How do you grip a surface that offers few side chains to hold? The target, a membrane lipoprotein lipid attachment site-containing protein from Gammaproteobacteria, presents a helical stretch rich in glycine and alanine, studded with phenylalanines and bordered by charges. A binder has to fit both the greasy middle and the polar rim.

Target: MKKIFLVSIMLLLTACSGSPSEGDIEDQVTEKLLGDGGDEYFEIDNFEKTNGFDKDDRTYIADVKYDVVFKKSLKEIAKEMEKEAKNSGSPFGAAGAGFGVMALSMEYGNFKEGHTVTKEEKIKLIKTENGWRISE

Starting design, a 66-residue minibinder with two helices: SSFFFFLPFMDKKEILKAMKALFKAAEKEAKDNPKDYEKYRKLRRLMSFILNLLESDLEEKEEEEN

Modelled complex:
Amino acid sequence: MKKIFLVSIMLLLTACSGSPSEGDIEDQVTEKLLGDGGDEYFEIDNFEKTNGFDKDDRTYIADVKYDVVFKKSLKEIAKEMEKEAKNSGSPFGAAGAGFGVMALSMEYGNFKEGHTVTKEEKIKLIKTENGWRISE
Amino acid sequence: SSFFFFLPFMDKKEILKAMKALFKAAEKEAKDNPKDYEKYRKLRRLMSFILNLLESDLEEKEEEEN
């Protein structure tokens, strides 16, 4: 009885809606960018789906806009990257981290905590049996 | 080994290319030893996010035609 009921409910629940919601897209983008410790350094704010396009029955293109808020200054990020590069034990990682800090400085200057960058992206989502998922 | 600065001769595009190459080499090393991958993970996330952020800005600003 319970097994048959669960299977019937699961079959009904696998029916996807016509398009992904803004909240579903935001959750997936946030998880992709910050889900593995990134929220110590960065925050996603003001997420908005500015447009949506059904490319076909299984593909949705979302135009999104959001703010990346730097929770730490350039100096603090550089210190953490140096620490993590040393902890990694990788000379290539350490050199890459150095280039990364330099590139950040060239693009954003000597930014402080609270610095905000607005991003605009196209997000491709694929319809699966378990719902819409961001395609890499 | 020491990172070598050639600021007068490298633009932002060349610096990012060098960063990507070095990060790719570091990631290969970490994947070859899964125990070392956990030590590398925070660096990987920071580097990945920075690359995504900077490359998106470069594509928007640099190119009308590329």
């Amino acid at each position: 009885m319970k097994k048959i009921f669960l299977v019937s409910i699961m079959l009904l629940l696998t029916a996807c809606s016509g398009s992904p919601s803004e909240g579903d897209i935001e959750d997936q983008v946030t998880e992709k960018l910050l889900g593995d410790g990134g929220d110590e350094y960065f925050e996603i704010d003001n997420f908005e789906k500015t447009n949506g396009f059904d490319k076909d029955d299984r593909t949705y293109i979302a135009d999104v806009k959001y703010d990346v808020v730097f929770k730490k200054s350039l100096k603090e990020i550089a210190k953490e990257m140096e620490k993590e590069a040393k902890n990694s034990g990788s000379p290539f990682g350490a050199a890459g981290a150095g280039f990364g800090v330099m590139a950040l400085s060239m693009e954003y200057g000597n930014f402080k905590e609270g610095h905000t960058v607005t991003k605009e992206e196209k997000i491709k989502l694929i319809k699966t049996e378990n719902g819409w998922r961001i395609s890499e | 080994s020491s990172f070598f600065f050639f600021l007068p001769f490298m633009d932002k595009k060349e610096i990012l290319k060098a960063m990507k190459a070095l990060f790719k080499a570091a990631e290969k090393e970490a994947k070859d030893n899964p125990k070392d991958y956990e030590k590398y993970r925070k660096l990987r996330r920071l580097m990945s996010f920075i690359l995504n952020l900077l490359e998106s800005d470069l594509e928007e600003k640099e190119e009308e035609e590329n």

All structures and binding effects here are computed rather than measured. Each mutant is made from, and compared with, the best design so far. A letter and number, such as F92, denotes a target residue, while binder residues go by position.

## Mutant 1: positions 29 and 41

We begin with E to K at position 29 in helix 1 and R to E at position 41 in helix 2. The glutamate hydrogen-bonds to S90 and leans on F92; the arginine has no lasting contact.

Predicted binding is unchanged, so the starting design stays. The lysine keeps F92 but loses S90, hinting that this hydrogen bond is dispensable. Position 41 remains unengaged.

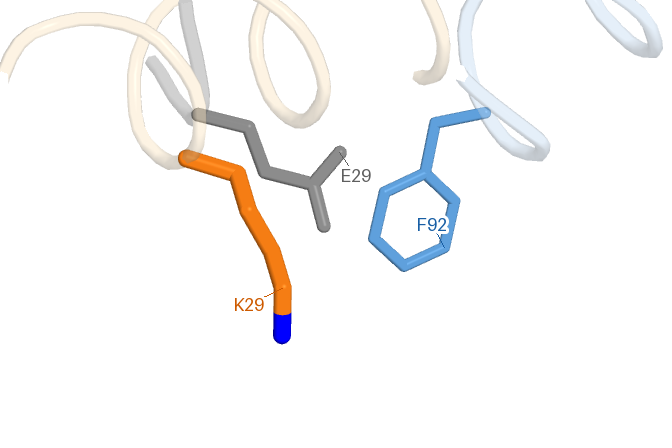
E to K at position 29 near F92, with the old binder laid onto the new pose, the old side chain gray, the new one orange and the target blue. Throughout, dashed lines are the polar contacts of just the one model drawn; a bond that most other predictions lack is treated as absent in the text.

## Mutant 2: positions 16, 26 and 43

Next come L to A at position 16, A to N at 26 and L to F at 43. Position 16 makes no steady contact, 26 rests on F92, and 43 lies against E84, A85 and G93.

This is expected to be a weaker binder. The asparagine trades F92 for a hydrogen bond to S90, and the phenylalanine adds A97. Lost packing or extra bulk could be responsible.

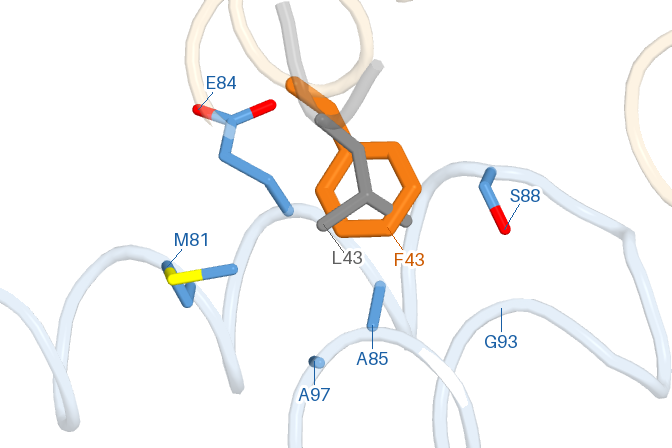
L to F at position 43, with M81, E84, A85, S88, G93 and A97.

## Mutant 3: positions 22 and 47

L to F at position 22 replaces a helix 1 residue touching A95, G96 and F99. M to Y at position 47 replaces a helix 2 residue touching G96.

The pair is expected to help, and both are carried forward. The phenylalanine keeps the old contacts and reaches F92, while the tyrosine only grazes M81. A ring may suit the flat patch between F92 and F99, though neither substitution is tested alone.

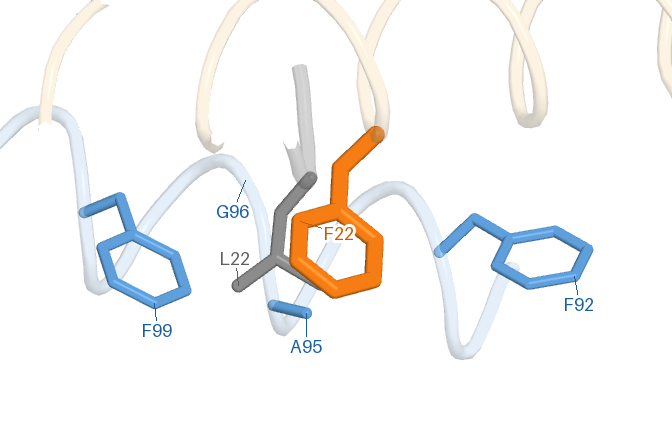
L to F at position 22, with F92, A95, G96 and F99.

## Mutant 4: positions 29 and 47

E to R at position 29 removes the partner of S90, and Y to T at position 47 removes the ring near M81.

Together they are expected to hurt. The arginine lies on F92 and the threonine meets M81 and A97, so the contacts offer no obvious explanation. Since mutant 1 tolerates a positive charge at 29, the missing tyrosine is a reasonable suspect.

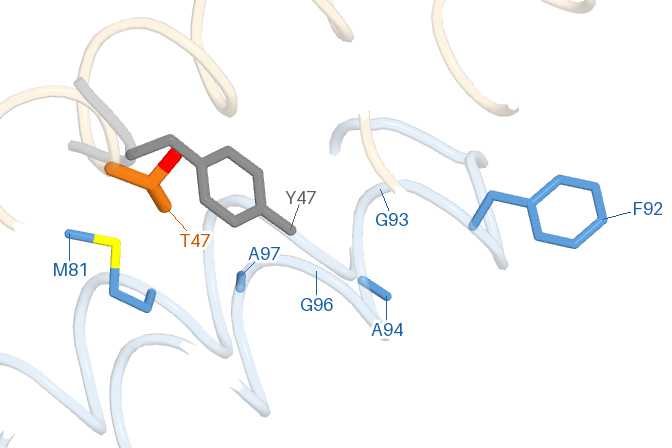
Y to T at position 47, with M81, G93, G96 and A97.

## Mutant 5: positions 10 and 54

Here we have M to W at position 10, a loop residue on F99, and L to Y at position 54, which sits against A103 and E107.

A much weaker binder is expected. Both keep their partners, and the tyrosine even hydrogen-bonds to the A103 backbone. But position 53 loses V68 and F70, suggesting that added bulk displaces helix 2.

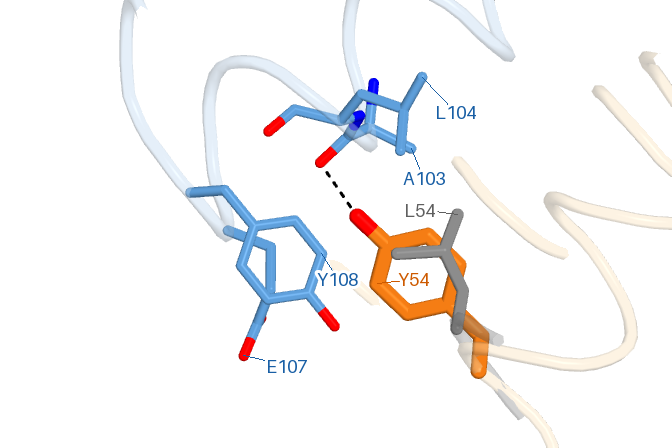
L to Y at position 54, with A103, L104, E107 and Y108.

## Mutant 6: positions 29 and 46

E to K at position 29, beside S90, returns with L to I at position 46, where leucine touches Y41, E80, M81 and E84.

The prediction hardly moves, and neither is kept. The lysine finds no steady partner, and the isoleucine retains everything except E84. Either aliphatic shape seems to fit at 46.

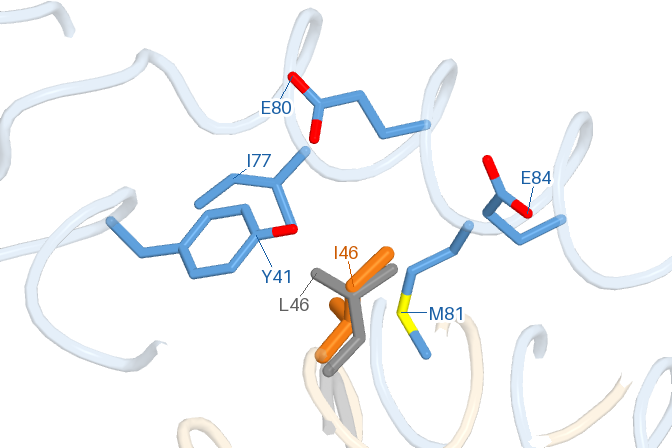
L to I at position 46, with Y41, I77, E80, M81 and E84.

## Mutant 7: positions 15, 39 and 45

The substitutions are I to T at position 15, K to D at 39 and R to E at 45. The isoleucine contacts F99, M102, A103 and M106. The lysine brushes N87 and S88, and the arginine brushes D36.

They are expected to make little difference. Threonine keeps the same partners, and the reversed charges remain marginal or out of contact, which probably explains the tolerance.

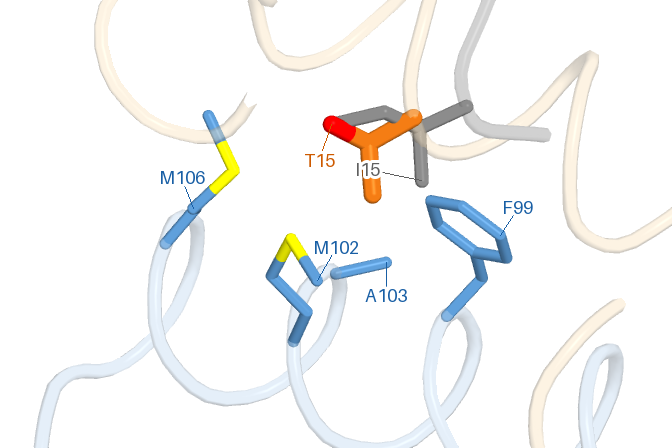
I to T at position 15, with F99, M102, A103 and M106.

## Mutant 8: positions 26 and 29

A to S at position 26 adds a hydroxyl against F92, while E to K at position 29 again replaces the partner of S90.

This is expected to hurt badly. The serine only skims F92 and G93, and the lysine touches nothing consistently. The same lysine appears harmless in mutant 6, which points to position 26: a polar group probably fits poorly against the ring.

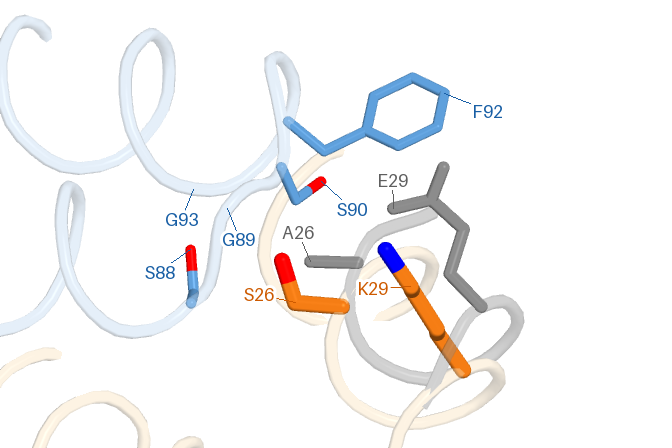
A to S at position 26 and E to K at position 29, with S90, F92 and G93.

## Mutant 9: positions 43, 53 and 60

Helix 2 receives L to F at position 43, L to F at 53 and E to I at 60. Position 43 touches E84, A85 and G93; 53 nestles among F42, V68, F70 and Y108; 60 just reaches E120.

Expect a far weaker binder. Position 43 keeps its partners and 60 meets E121, but 53 exchanges F42 and F70 for L33 and K119. Position 52 also loses its hydrogen bond to the K32 backbone. The pocket at 53 may be too tight for a ring.

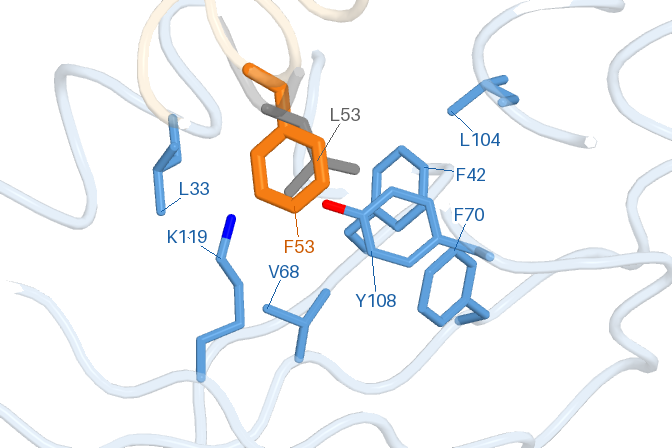
L to F at position 53, with L33, F42, V68, F70, Y108 and K119.

## Mutant 10: positions 22 and 25

F to W at position 22 enlarges the ring spanning F92, A95, G96 and F99. A to V at position 25 enlarges another neighbor of F92.

These substitutions are expected to hurt. Tryptophan hydrogen-bonds to the F92 backbone but gives up A95 and F99, while valine stays on F92. The patch may simply be overfilled.

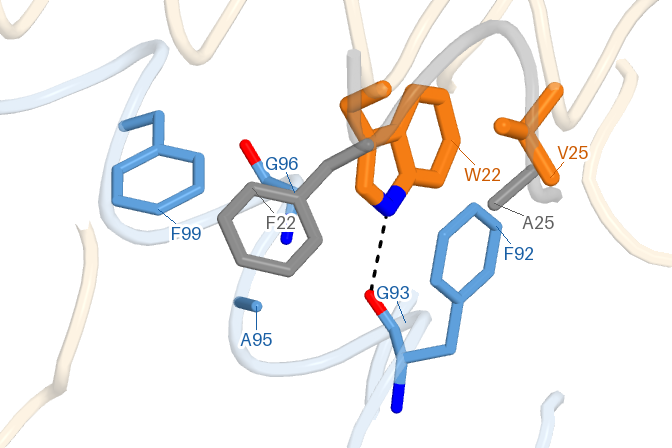
F to W at position 22 and A to V at position 25, with F92, A95, G96 and F99.

## Mutant 11: positions 29 and 59

E to I at position 29 removes the S90 hydrogen bond. E to K at position 59 replaces a glutamate that pairs with K32 but also lies near E136.

Binding is expected to stay level. The isoleucine settles on F92 and the lysine has no steady contact. Neither polar interaction seems essential.

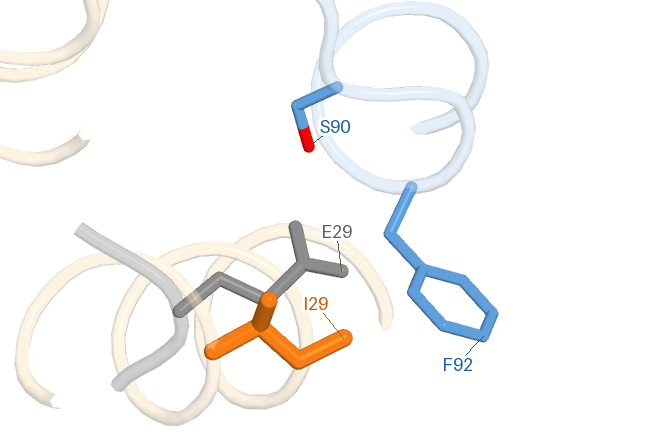
E to I at position 29, with S90 and F92.

## Mutant 12: positions 12 and 59

K to V at position 12 changes a helix 1 residue that touches M106 and forms a salt bridge with E107. E to W at position 59 changes the partner of K32.

No real gain or loss is expected. Valine barely reaches the old partners, and tryptophan lies against K32 and E121. Water may compete for these salt bridges, making them cheap to lose.

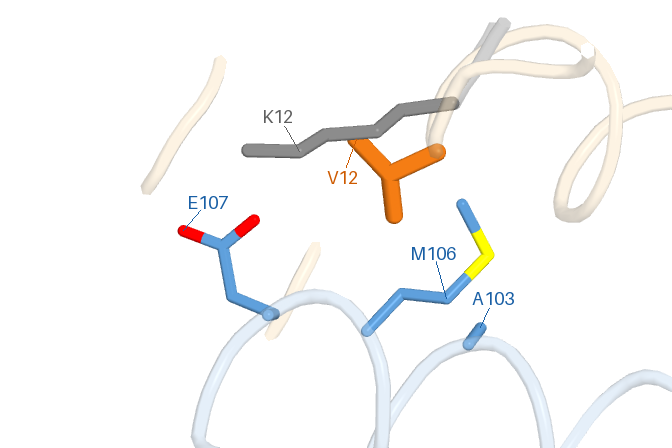
K to V at position 12, with A103, M106 and E107.

## Mutant 13: positions 49 and 50

In helix 2, F to P at position 49 accompanies I to V at position 50. The phenylalanine covers G37, G38, Y41 and F42; the isoleucine touches M81 and L104.

The result is expected to be a stronger binder and becomes the best design so far. Proline keeps G38 and F42, and valine adds F42. Position 52 gains a hydrogen bond to the L33 backbone, and 60 a salt bridge with K119. Proline usually disrupts helices, but here smaller side chains, or a slight bend, may seat the helix better.

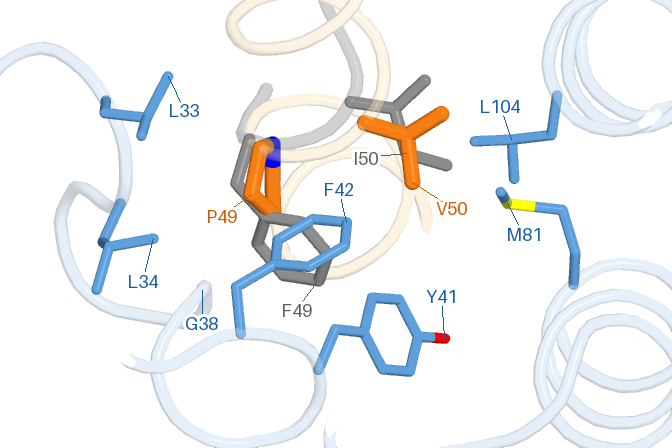
F to P at position 49 and I to V at position 50, with G38, Y41, F42, M81 and L104.

## Mutant 14: positions 7 and 59

L to R at position 7 alters a loop residue on M102. E to R at position 59 alters one that now has no steady contact.

The expected effect is negligible. Neither arginine engages the target, so the loop's hold on M102 looks optional.

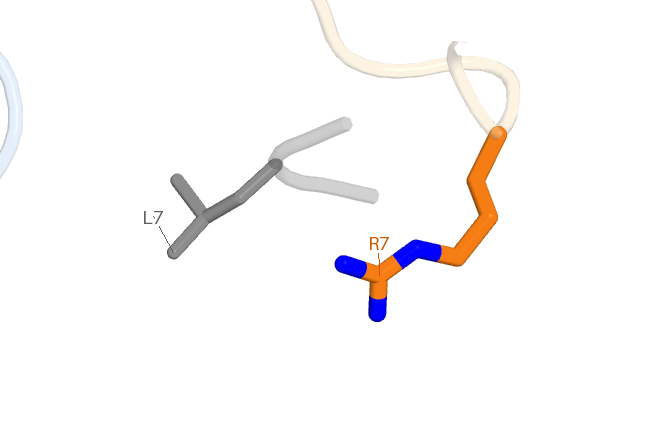
L to R at position 7, with the old binder laid onto the new pose and no target residue close enough to draw.

## Mutant 15: positions 23 and 46

F to M at position 23 removes a ring lying across G93, G96 and A97. L to R at position 46 puts a charge where leucine touches Y41, E80 and E84.

A weaker binder is expected. The methionine loses contact, and the arginine pairs with E40 and keeps E84 but leaves Y41 and E80. One salt bridge apparently cannot repay the lost packing.

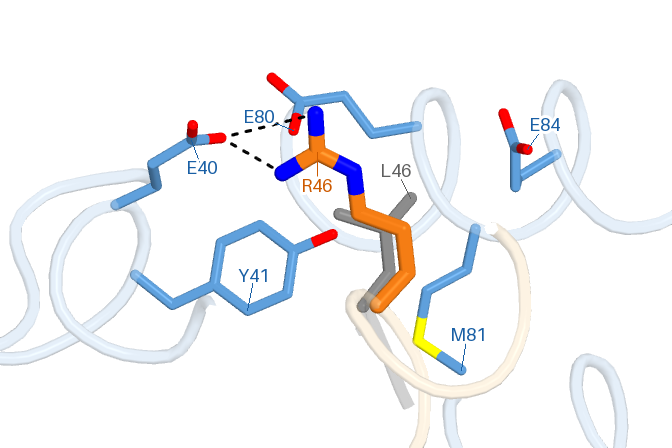
L to R at position 46, with E40, Y41, E80, M81 and E84.

## Mutant 16: positions 18 and 22

A to N at position 18, on F99, comes with F to Y at position 22, on F92, A95 and F99.

This mutant is expected to bind about as well, and is set aside. Both residues keep their partners. Tyrosine preserves the six-membered ring, which seems to be the shape that fits.

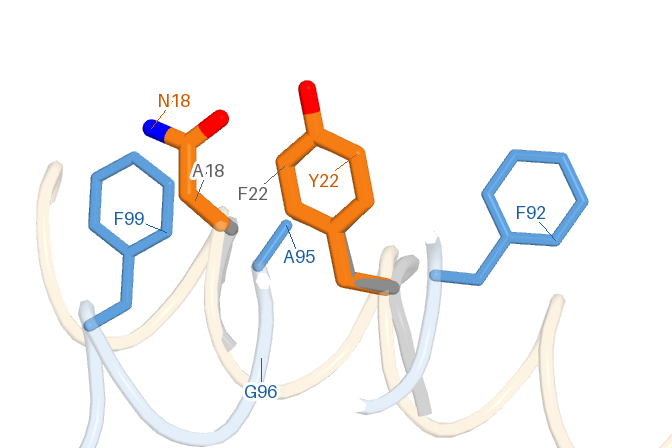
F to Y at position 22 and A to N at position 18, with F92, A95, G96 and F99.

## Mutant 17: positions 15, 46 and 57

Now come I to A at position 15, L to I at 46 and D to E at 57. Position 15 touches F99, M102, A103 and M106, and 46 touches Y41, E80 and E84. The aspartate pairs with K119, close to the like-charged E107.

The trio is expected to help and is carried forward. Alanine retains only A103, isoleucine adds M81, and glutamate keeps its partners while hydrogen-bonding to Y108. Its longer reach is a plausible reason, but the credit cannot be divided.

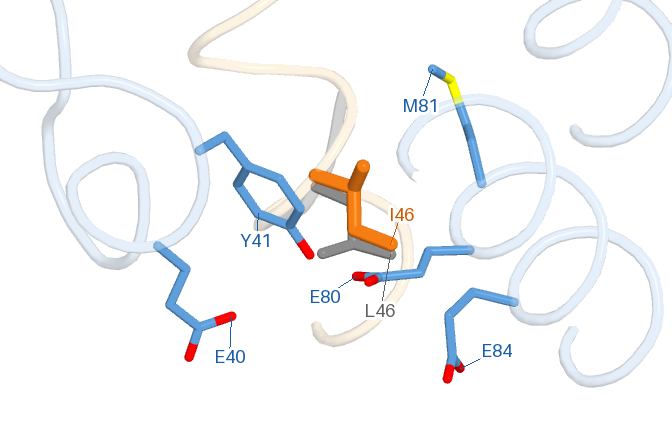
L to I at position 46, with E40, Y41, E80, M81 and E84.

## Mutant 18: positions 22 and 43

F to A at position 22 takes the ring from F92, A95 and F99. L to E at position 43 places an acid against E84 and A85.

The pair is expected to hurt severely. Alanine reaches only A95, and glutamate only the like-charged E84. Lost packing and repulsion probably both contribute.

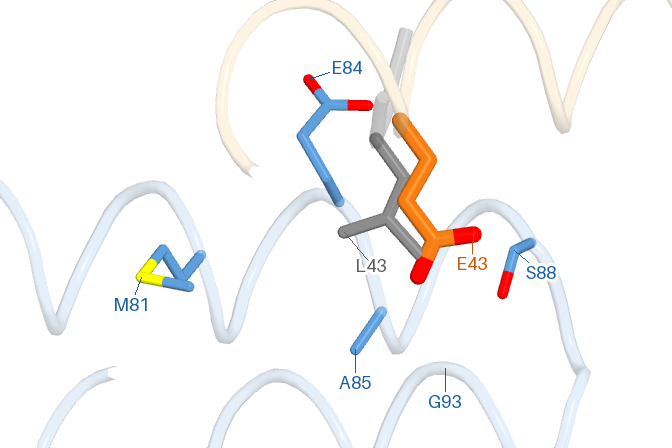
L to E at position 43, with M81, E84, A85, S88 and G93.

## What this target wants

The overall best is mutant 17, which includes the substitutions of mutants 3 and 13 and is expected to be a much stronger binder than the start.

Final design: SSFFFFLPFMDKKEALKAMKAFFKAAEKEAKDNPKDYEKYRKLRRIYSPVLNLLESELEEKEEEEN

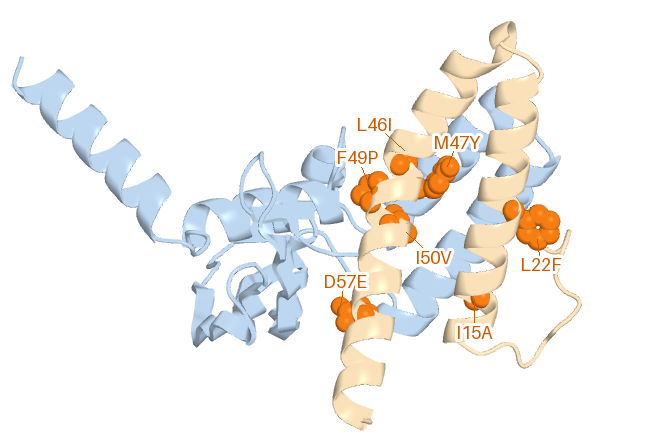
The final complex, with the target pale blue, the binder pale orange and side chains that differ from the start as orange spheres.

On helix 1, the predictions favor phenylalanine or tyrosine at position 22, bridging F92 and F99, and phenylalanine at 23 over the glycine-rich surface. Alanines suit 25 and 26 beside F92, and 15 can be small.

On helix 2, they favor aliphatic side chains: leucine at 43, 53 and 54, isoleucine or leucine at 46, and the compact proline and valine pair at 49 and 50. Tyrosine at 47 is worth keeping, as is a glutamate at 57 that reaches Y108 and K119. Charges at 12, 29 and 59 appear flexible.

The predictions argue against polar residues at 26, charges at 43 or 46, rings at 43, 53 or 54, and either tryptophan or alanine at 22, although each was tried alongside other substitutions. Overall, they favor snug nonpolar packing over a hydrogen bond or salt bridge gained at its expense.